Q: What are the starting molecules?

A: The target is an FHA domain-containing protein from unclassified Acidobacteriota, possibly just one domain of it: MTITITVTKGGPSSPLVYQLTQARTSIGRAGGGADIEIDDPQVSALHCAVGVTQDMVRLCDLDSANGTYLNGERVEAAELEHLTEFCLGSTWLVVTIVPKHFNVSENSI

The binder is a nanobody, numbered sequentially along its chain: QVQLVESGGGLVQAGGSLRLSCAASGSTSNIVKNGWYRQAPGKERELVAAIFSDGEPIYYADSVKGRFTISRDNAKNTVYLQMNSLKPEDTAVYYCAARDKVTGERYWGQGTQVTVSS

Structure prediction before any mutation:
């Protein structure tokens, strides 16, 4: 699978795109040492993590102060699908999940 | 309502190993994840490792990567922390935690002391 996280602060600024290359990727406030750093004071230093297995992408809150939100609902953990949106503080994130097999097939046309 | 009981702490020399256990009882069917935290005197509590209820690890703190392993035995409803190559800096009270996905409730054990002597 090719997995990206696109970070959009709620304004017209250009989004930042991160390709996930690890089994476990942490997300948190800038300066807190997480793998993906968010410039948002409402985000905890260690806010959540994204876990990648062969078949599955999962989001897990790591006891954040303000919570992790999927489709407007607070979640402790959830499976992510292609184009799932989630929110940390005032920051919106979108996951894209493209199977490598499908990538090869689509590109050959 | 969920009760968590930690065991396996104690005194060990640097370079040694300990295995912590966290046995869960009560209404555990909605637990989505478990974690191990530690708190040394005068320091803030820190997350050490976390695991999904299906046994897939979620997180390890940088200070313990390669030395500690979190695991789960679903048949015994028990979460483990295998701690190898222990250092004096690992001295702390270790707490097991669980989170219920339906209620949002977080449960803590009472803690187990780990002391690593040089």
């Amino acid at each position: 699978m090719t997995i990206t996280i696109t970070v959009t602060k709620g304004g017209p600024s250009s989004p930042l795109v991160y390709q996930l290359t690890q089994a476990r990727t942490s997300i948190g406030r800038a300066g807190g040492g997480a793998d993906i750093e968010i410039d948002d004071p409402q985000v905890s230093a260690l806010h959540c993590a994204v876990g990648v297995t062969q078949d599955m992408v999962r989001l897990c809150d790591l006891d954040s102060a303000n919570g992790t939100y999927l489709n407007g609902e607070r979640v402790e953990a959830a499976e992510l699908e292609h184009l799932t949106e989630f929110c940390l503080g005032s920051t919106w994130l979108v996951v894209t999940i493209v199977p490598k097999h499908f990538n090869v097939s689509e590109n050959s046309i | 309502q969920v009760q968590l009981v930690e065991s396996g702490g104690g005194l060990v020399q640097a370079g040694g190993s300990l295995r912590l256990s966290c046995a869960a009882s009560g209404s555990t069917s909605n637990i989505v994840k478990n974690g191990w935290y530690r708190q040394a005197p005068g320091k803030e509590r820190e997350l050490v490792a976390a695991i999904f209820s299906d046994g897939e690890p979620i997180y390890y703190a940088d200070s313990v990567k390669g030395r500690f392993t979190i695991s789960r035995d679903n048949a015994k409803n028990t979460v483990y922390l295998q701690m190898n190559s222990l250092k004096p800096e690992d001295t702390a009270v270790y707490y097991c935690a669980a989170r219920d996905k339906v209620t949002g409730e977080r449960y803590w054990g009472q803690g187990t002391q780990v002391t690593v002597s040089s």

Every structure and every effect on binding here is computed by a prediction model, not measured.

Q: How does the nanobody sit?

A: Its CDR2 lies across the target's strands. Binder Phe52 and Ile58 pack on target Cys60, and binder Asp54 forms a salt bridge with target Arg58. Binder Tyr59 and framework Leu47 rest on target Leu46 and Leu62. Nearby, binder Lys33, Arg99 and Arg106 face an acidic patch formed by target Asp63 and Glu76.

Q: Binder Tyr59 covers those target leucines, while Asp100 in CDR3 grazes target Glu76. Does Tyr59 to Phe with Asp100 to Tyr improve affinity?

A: No, predicted affinity drops. Phe59 keeps both leucines and adds target Ser26, while Tyr100 still hardly reaches Glu76. Binder Lys33 gains a hydrogen bond to the Glu76 backbone, and binder Tyr37 loses one to target Asp63. Either substitution could be responsible.

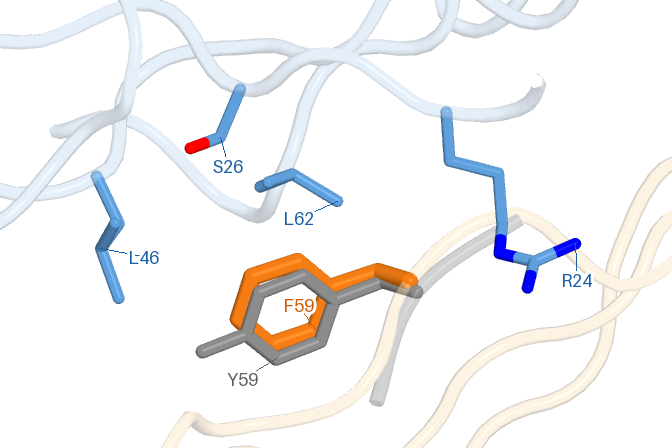
Tyr59 to Phe near target Ser26, Leu46 and Leu62, with the old side chain gray, the new one orange and target residues blue. The close-ups each come from a single predicted structure, whose polar contacts are dashed; some don't hold up in repeat predictions, and the text doesn't count them.

Q: I need a binder at least as good as the parent sequence, the best design so far. Does Tyr59 to Val, at the same leucines, clear that bar?

A: No, it is predicted to fall far short, with no reliable binding pose. Valine is hydrophobic, but probably too short to cover the leucines as a ring does.

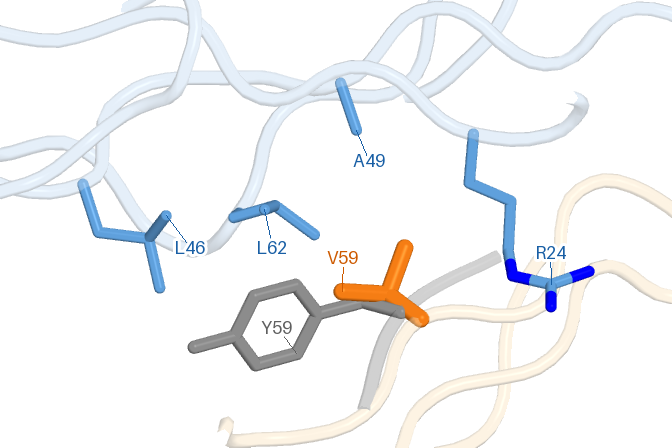
Tyr59 to Val, laid onto the parent's pose, near target Leu46 and Leu62.

Q: How does Tyr59 to Phe alone, over those leucines, alter recognition of the target?

A: Predicted recognition is essentially unchanged, and the parent stays. Phe59 packs on target Ser26, Leu46 and Leu62, so the hydroxyl seems dispensable. This points to Asp100 to Tyr as the likely liability in the earlier pair.

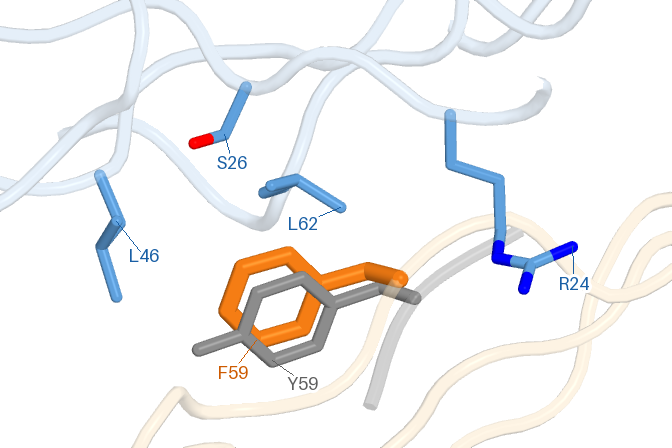
Tyr59 to Phe beside target Arg24, Ser26, Leu46 and Leu62.

Q: Pro57 in CDR2 only brushes target Arg24. Does Pro57 to Tyr raise affinity?

A: No, predicted affinity falls sharply, and the model cannot place the binder with confidence. Proline restricts the backbone, so it may shape CDR2 despite touching so little.

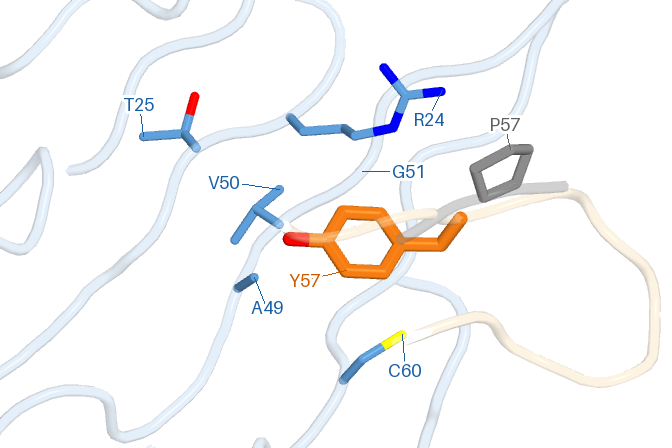
Pro57 to Tyr near target Arg24, Thr25 and Val50.

Q: Does Pro57 to Val with Tyr59 to Pro, changing the residues at target Arg24 and the leucines, at least match the parent?

A: No, the prediction is far worse, without a dependable pose. Losing the ring at 59 could suffice, and moving the proline may also distort the backbone.

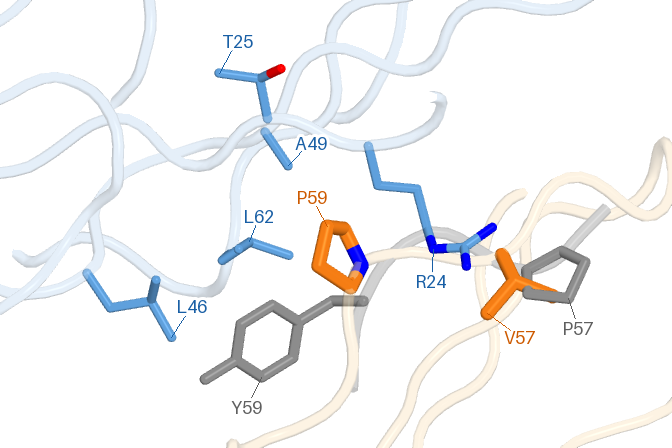
Pro57 to Val and Tyr59 to Pro, laid onto the parent's pose, near target Arg24, Leu46 and Leu62.

Q: Binder Ile58 packs on target Cys60, and binder Arg99 forms salt bridges with target Asp63 and Glu76. How does Ile58 to Val with Arg99 to Lys alter recognition?

A: Predicted recognition improves, and this becomes the parent sequence. Val58 packs on target Ala49 as well as Cys60, Lys99 keeps both salt bridges, and binder Lys33 stops packing on Cys60. The smaller valine may seat better against the strands, though the pair leaves the credit open.

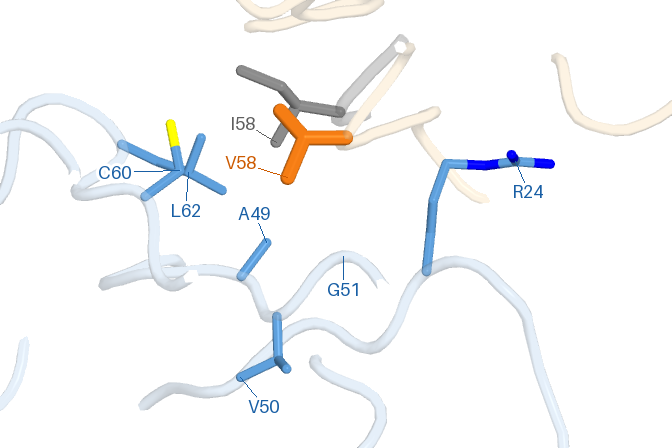
Ile58 to Val near target Ala49, Cys60 and Leu62.

Q: Binder Val58 now meets target Ala49 and Cys60, and binder Tyr59 meets target Ser26 and the leucines. Does Val58 to Leu with Tyr59 to Leu improve affinity?

A: No, predicted affinity drops steeply, and no trustworthy pose emerges. Both positions remain hydrophobic, which suggests that shape matters too.

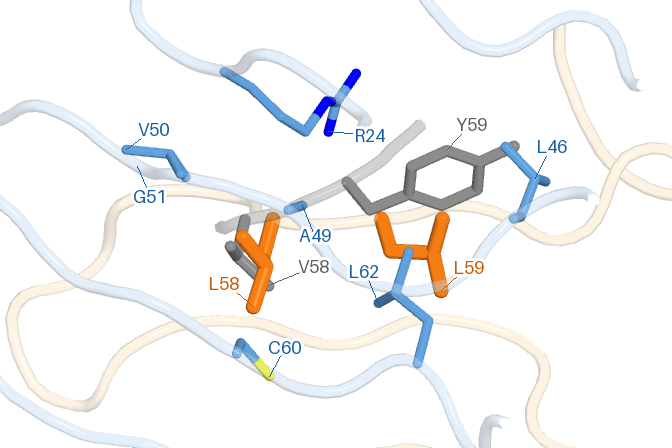
Val58 to Leu and Tyr59 to Leu near target Leu46, Ala49, Cys60 and Leu62.

Q: Lys33 in CDR1 hydrogen-bonds to the backbone of target Asp61 and pairs with target Glu76. Glu56 in CDR2 rests on target Thr53. Is Lys33 to Ser with Glu56 to Asp as good as the parent?

A: No, it is predicted to be much worse. Ser33 only grazes target Cys60, and Asp56 instead pairs with target Arg58. Binder Phe52 adds target Leu59, and binder Lys99 adds a salt bridge to Asp61. New salt bridges evidently guarantee nothing; poorer packing at either substituted position may be the cost.

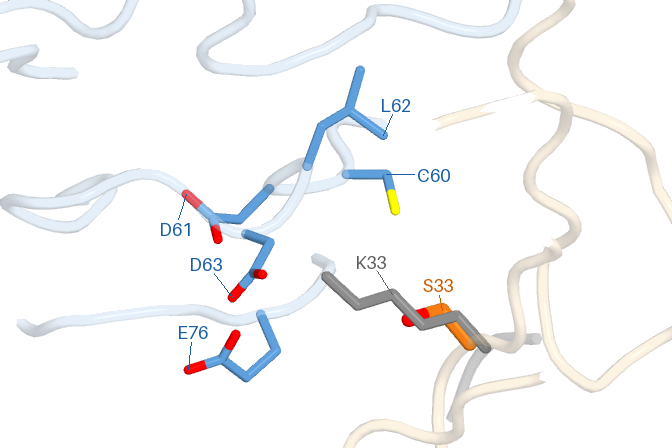
Lys33 to Ser near target Cys60, Asp61 and Glu76.

Q: Binder Asp54 pairs with target Arg58, and Tyr59 lies on the leucine patch. What do Asp54 to Glu and Tyr59 to Arg do to recognition?

A: Predicted recognition worsens greatly, leaving the pose uncertain. Glutamate preserves the charge at 54, whereas arginine brings a charge to a hydrophobic patch, making it the likelier, though unproven, cause.

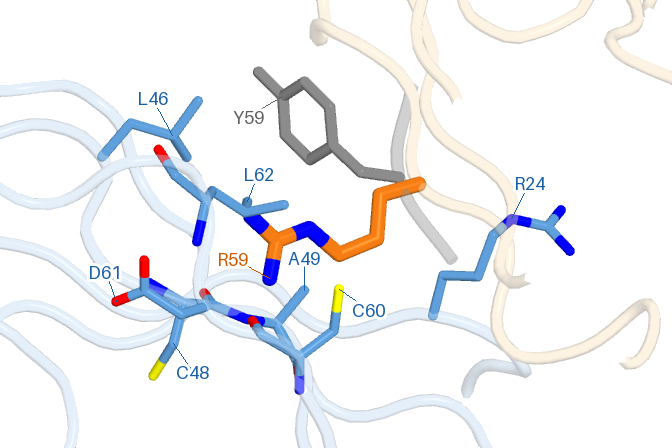
Tyr59 to Arg, laid onto the parent's pose, near target Leu46, Ala49 and Leu62.

Q: Neither Ser53 in CDR2 nor Gly104 in CDR3 touches the target steadily. Does Ser53 to Arg with Gly104 to His improve affinity?

A: Yes, predicted affinity improves, and both substitutions enter the parent. His104 packs on target Arg74 and Glu76 and hydrogen-bonds to Glu76, while Arg53 makes no steady contact. Binder Lys33 regains target Cys60. Binder Asp62 no longer sits near the like-charged target Asp35, though binder Lys99 now lies near target Arg74. Histidine's new contacts are a plausible explanation, but neither substitution is tested alone.

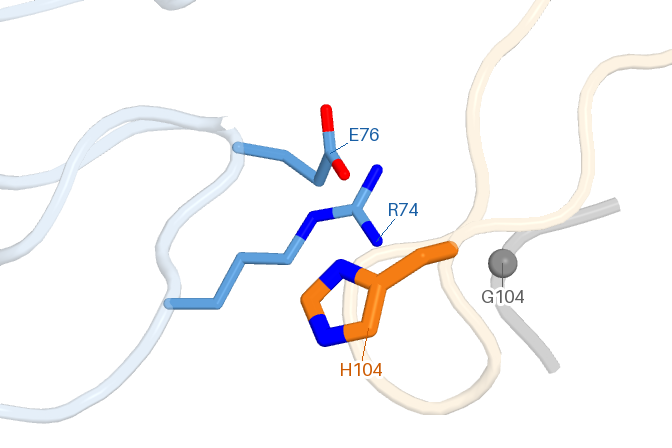
Gly104 to His beside target Arg74 and Glu76.

Q: Does Tyr59 to Ser, at target Ser26 and the leucines, hold the parent's level?

A: No, it falls far below in the prediction, with no credible pose. Serine offers a hydroxyl but presumably too little surface to cover the leucines.

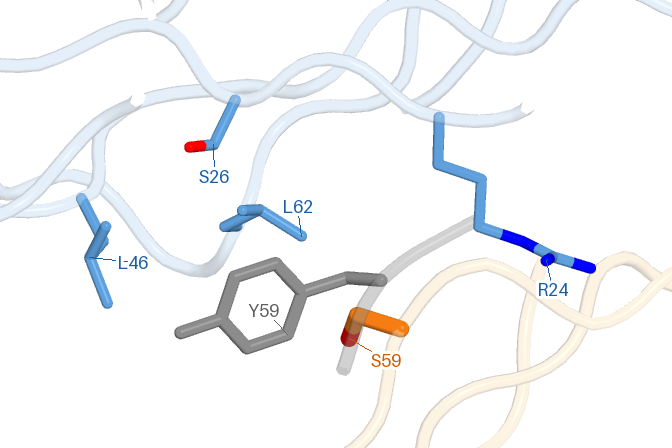
Tyr59 to Ser near target Ser26, Leu46 and Leu62.

Q: Binder Phe52 packs on target Arg58, Cys60 and Ala77. How does Phe52 to Tyr affect recognition?

A: Predicted recognition worsens. Tyr52 keeps the same partners, but binder Val58 loses target Ala49. The added hydroxyl may be awkward to accommodate and nudge CDR2 out of place.

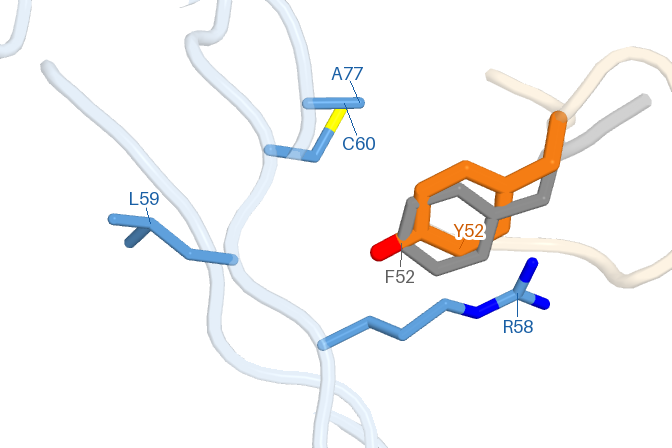
Phe52 to Tyr among target Arg58, Leu59, Cys60 and Ala77.

Q: Binder Glu56 rests on target Thr53, and binder Pro57 skims target Arg24. Does Glu56 to Ser with Pro57 to Lys strengthen binding?

A: No, predicted binding is far weaker, and the pose is unresolved. This again fits a structural role for the proline, although shortening residue 56 may contribute.

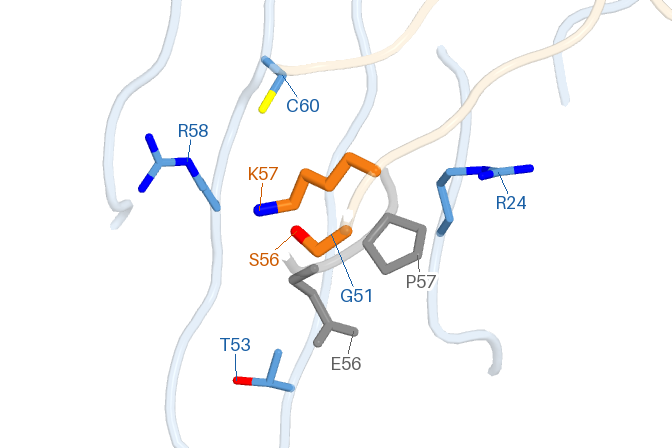
Glu56 to Ser and Pro57 to Lys near target Arg24, Thr53 and Arg58.

Q: Does Tyr59 to Leu alone, against target Ser26 and the leucines, equal or beat the parent?

A: No, it is predicted to trail by a wide margin. Leu59 keeps only target Leu46. Binder Val58 loses target Ala49, and binder Pro57 packs on target Arg24 while binder Tyr60 leaves it. A flat ring seems to span this patch in a way a branched chain cannot.

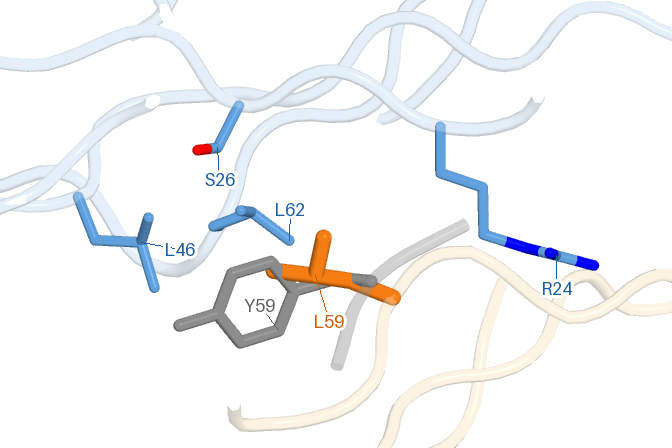
Tyr59 to Leu near target Arg24, Ser26, Leu46 and Leu62.

Q: Binder Val58 sits on target Ala49 and Cys60. How does Val58 to Leu alone change recognition?

A: Predicted recognition is much poorer. Leu58 keeps Cys60 but loses Ala49, although binder Tyr37 recovers its hydrogen bond to target Asp63. Valine and isoleucine both branch next to the backbone, which may suit this spot better than leucine's more distant fork.

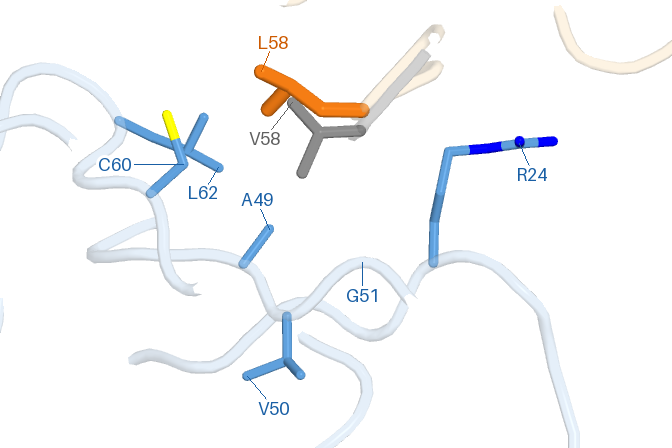
Val58 to Leu near target Ala49, Cys60 and Leu62.

Q: Binder Lys33 packs on target Cys60, hydrogen-bonds to the backbones of target Asp61 and Glu76, and forms a salt bridge with Glu76. Does Lys33 to Thr improve affinity?

A: Yes, predicted affinity improves, giving a new parent. Thr33 keeps only the Cys60 packing, and binder Phe52 adds target Leu59. Compact packing may be worth more here than a flexible lysine's polar bonds. Threonine's methyl group could explain the contrast with serine, but that variant also changed residue 56.

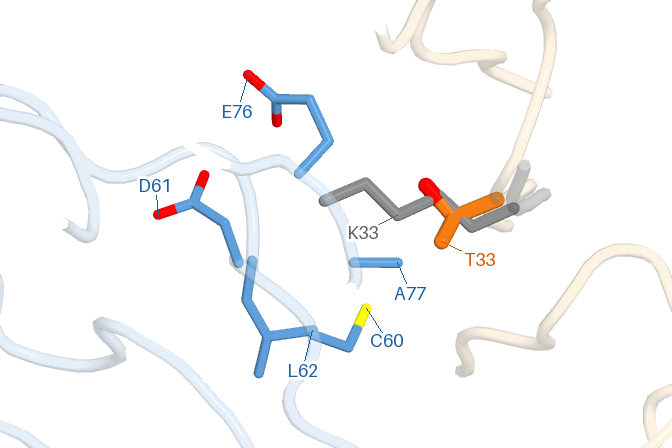
Lys33 to Thr near target Cys60, Asp61 and Glu76.

Q: Binder Phe52 covers target Arg58, Leu59, Cys60 and Ala77, and Tyr59 covers the leucine patch. Does Phe52 to Gly with Tyr59 to Trp match the parent?

A: No, it is predicted to fall well short, with no convincing pose. Glycine removes a central packing ring, so this says little about tryptophan by itself.

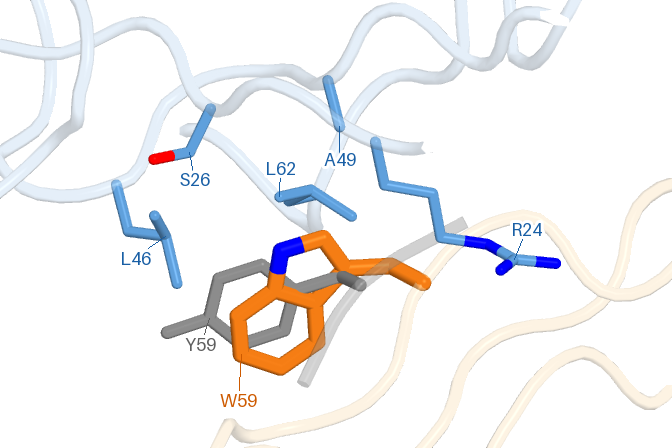
Tyr59 to Trp near target Ser26, Leu46 and Leu62.

Q: Binder Asp54 pairs with target Arg58. Binder His104 packs on target Arg74 and Glu76, hydrogen-bonding to the latter. How does Asp54 to Ile with His104 to Tyr alter recognition?

A: Predicted recognition worsens markedly. Both new residues pack on the old partners, but the salt bridge and hydrogen bond are gone, and binder Lys99 loses its salt bridge to target Asp63. Packing alone seems a poor replacement, though the blame cannot be divided.

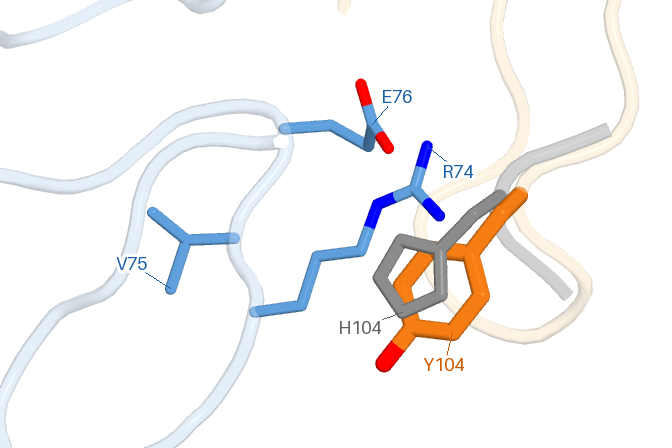
His104 to Tyr near target Arg74, Val75 and Glu76.

Q: Binder Lys99 pairs with target Asp61, Asp63 and Glu76, close to target Arg74. Does Lys99 to Arg improve affinity?

A: No, predicted affinity is about steady, and lysine stays. Arginine makes the same salt bridges, so charge appears to matter more than which residue supplies it. That hints that Ile58 to Val drove the earlier paired gain, although the surrounding sequence has since changed.

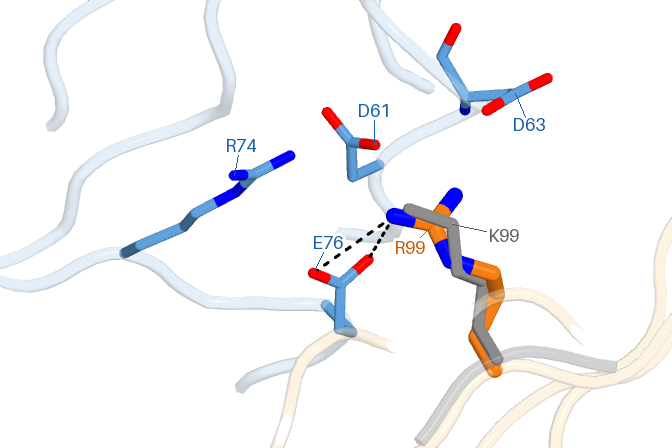
Lys99 to Arg among target Asp61, Asp63, Arg74 and Glu76.

Q: Which design is best overall?

A: The one carrying Lys33 to Thr, Ser53 to Arg, Ile58 to Val, Arg99 to Lys and Gly104 to His, which has a confidently modelled interface and is predicted to bind far better than the start: QVQLVESGGGLVQAGGSLRLSCAASGSTSNIVTNGWYRQAPGKERELVAAIFRDGEPVYYADSVKGRFTISRDNAKNTVYLQMNSLKPEDTAVYYCAAKDKVTHERYWGQGTQVTVSS

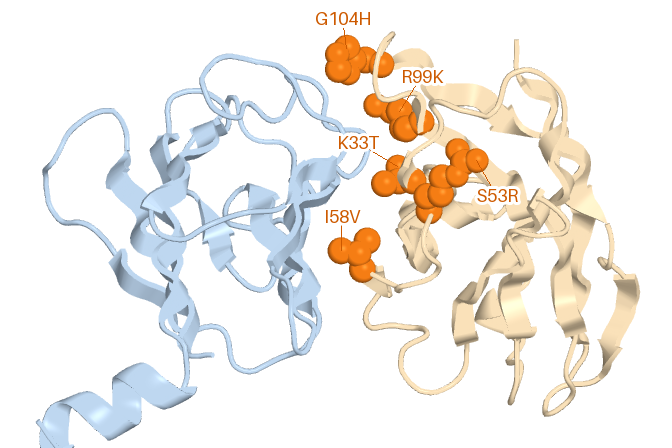
The final complex, with the target pale blue, the binder pale orange and side chains that differ from the start as orange spheres.

Q: What does this target want from a binder?

A: The predictions favor closely fitted packing, bordered by complementary charges. Binder position 59 needs tyrosine or phenylalanine over target Leu46 and Leu62. Around target Cys60, they favor phenylalanine at 52, valine at 58 and threonine at 33. Pro57 is worth keeping, probably for the shape of CDR2.

At the target's acidic patch, they favor lysine or arginine at binder position 99, with Arg106 alongside and His104 reaching target Glu76. Binder Asp54, facing target Arg58, and Glu56, on target Thr53, are best retained, though the evidence for these and His104 comes only from paired substitutions.

They disfavor small or aliphatic residues at 59, leucine at 58, tyrosine at 52 or 57, and probably tyrosine at 100. On this surface, preserving hydrophobicity or adding a salt bridge does not appear to make up for a poor fit.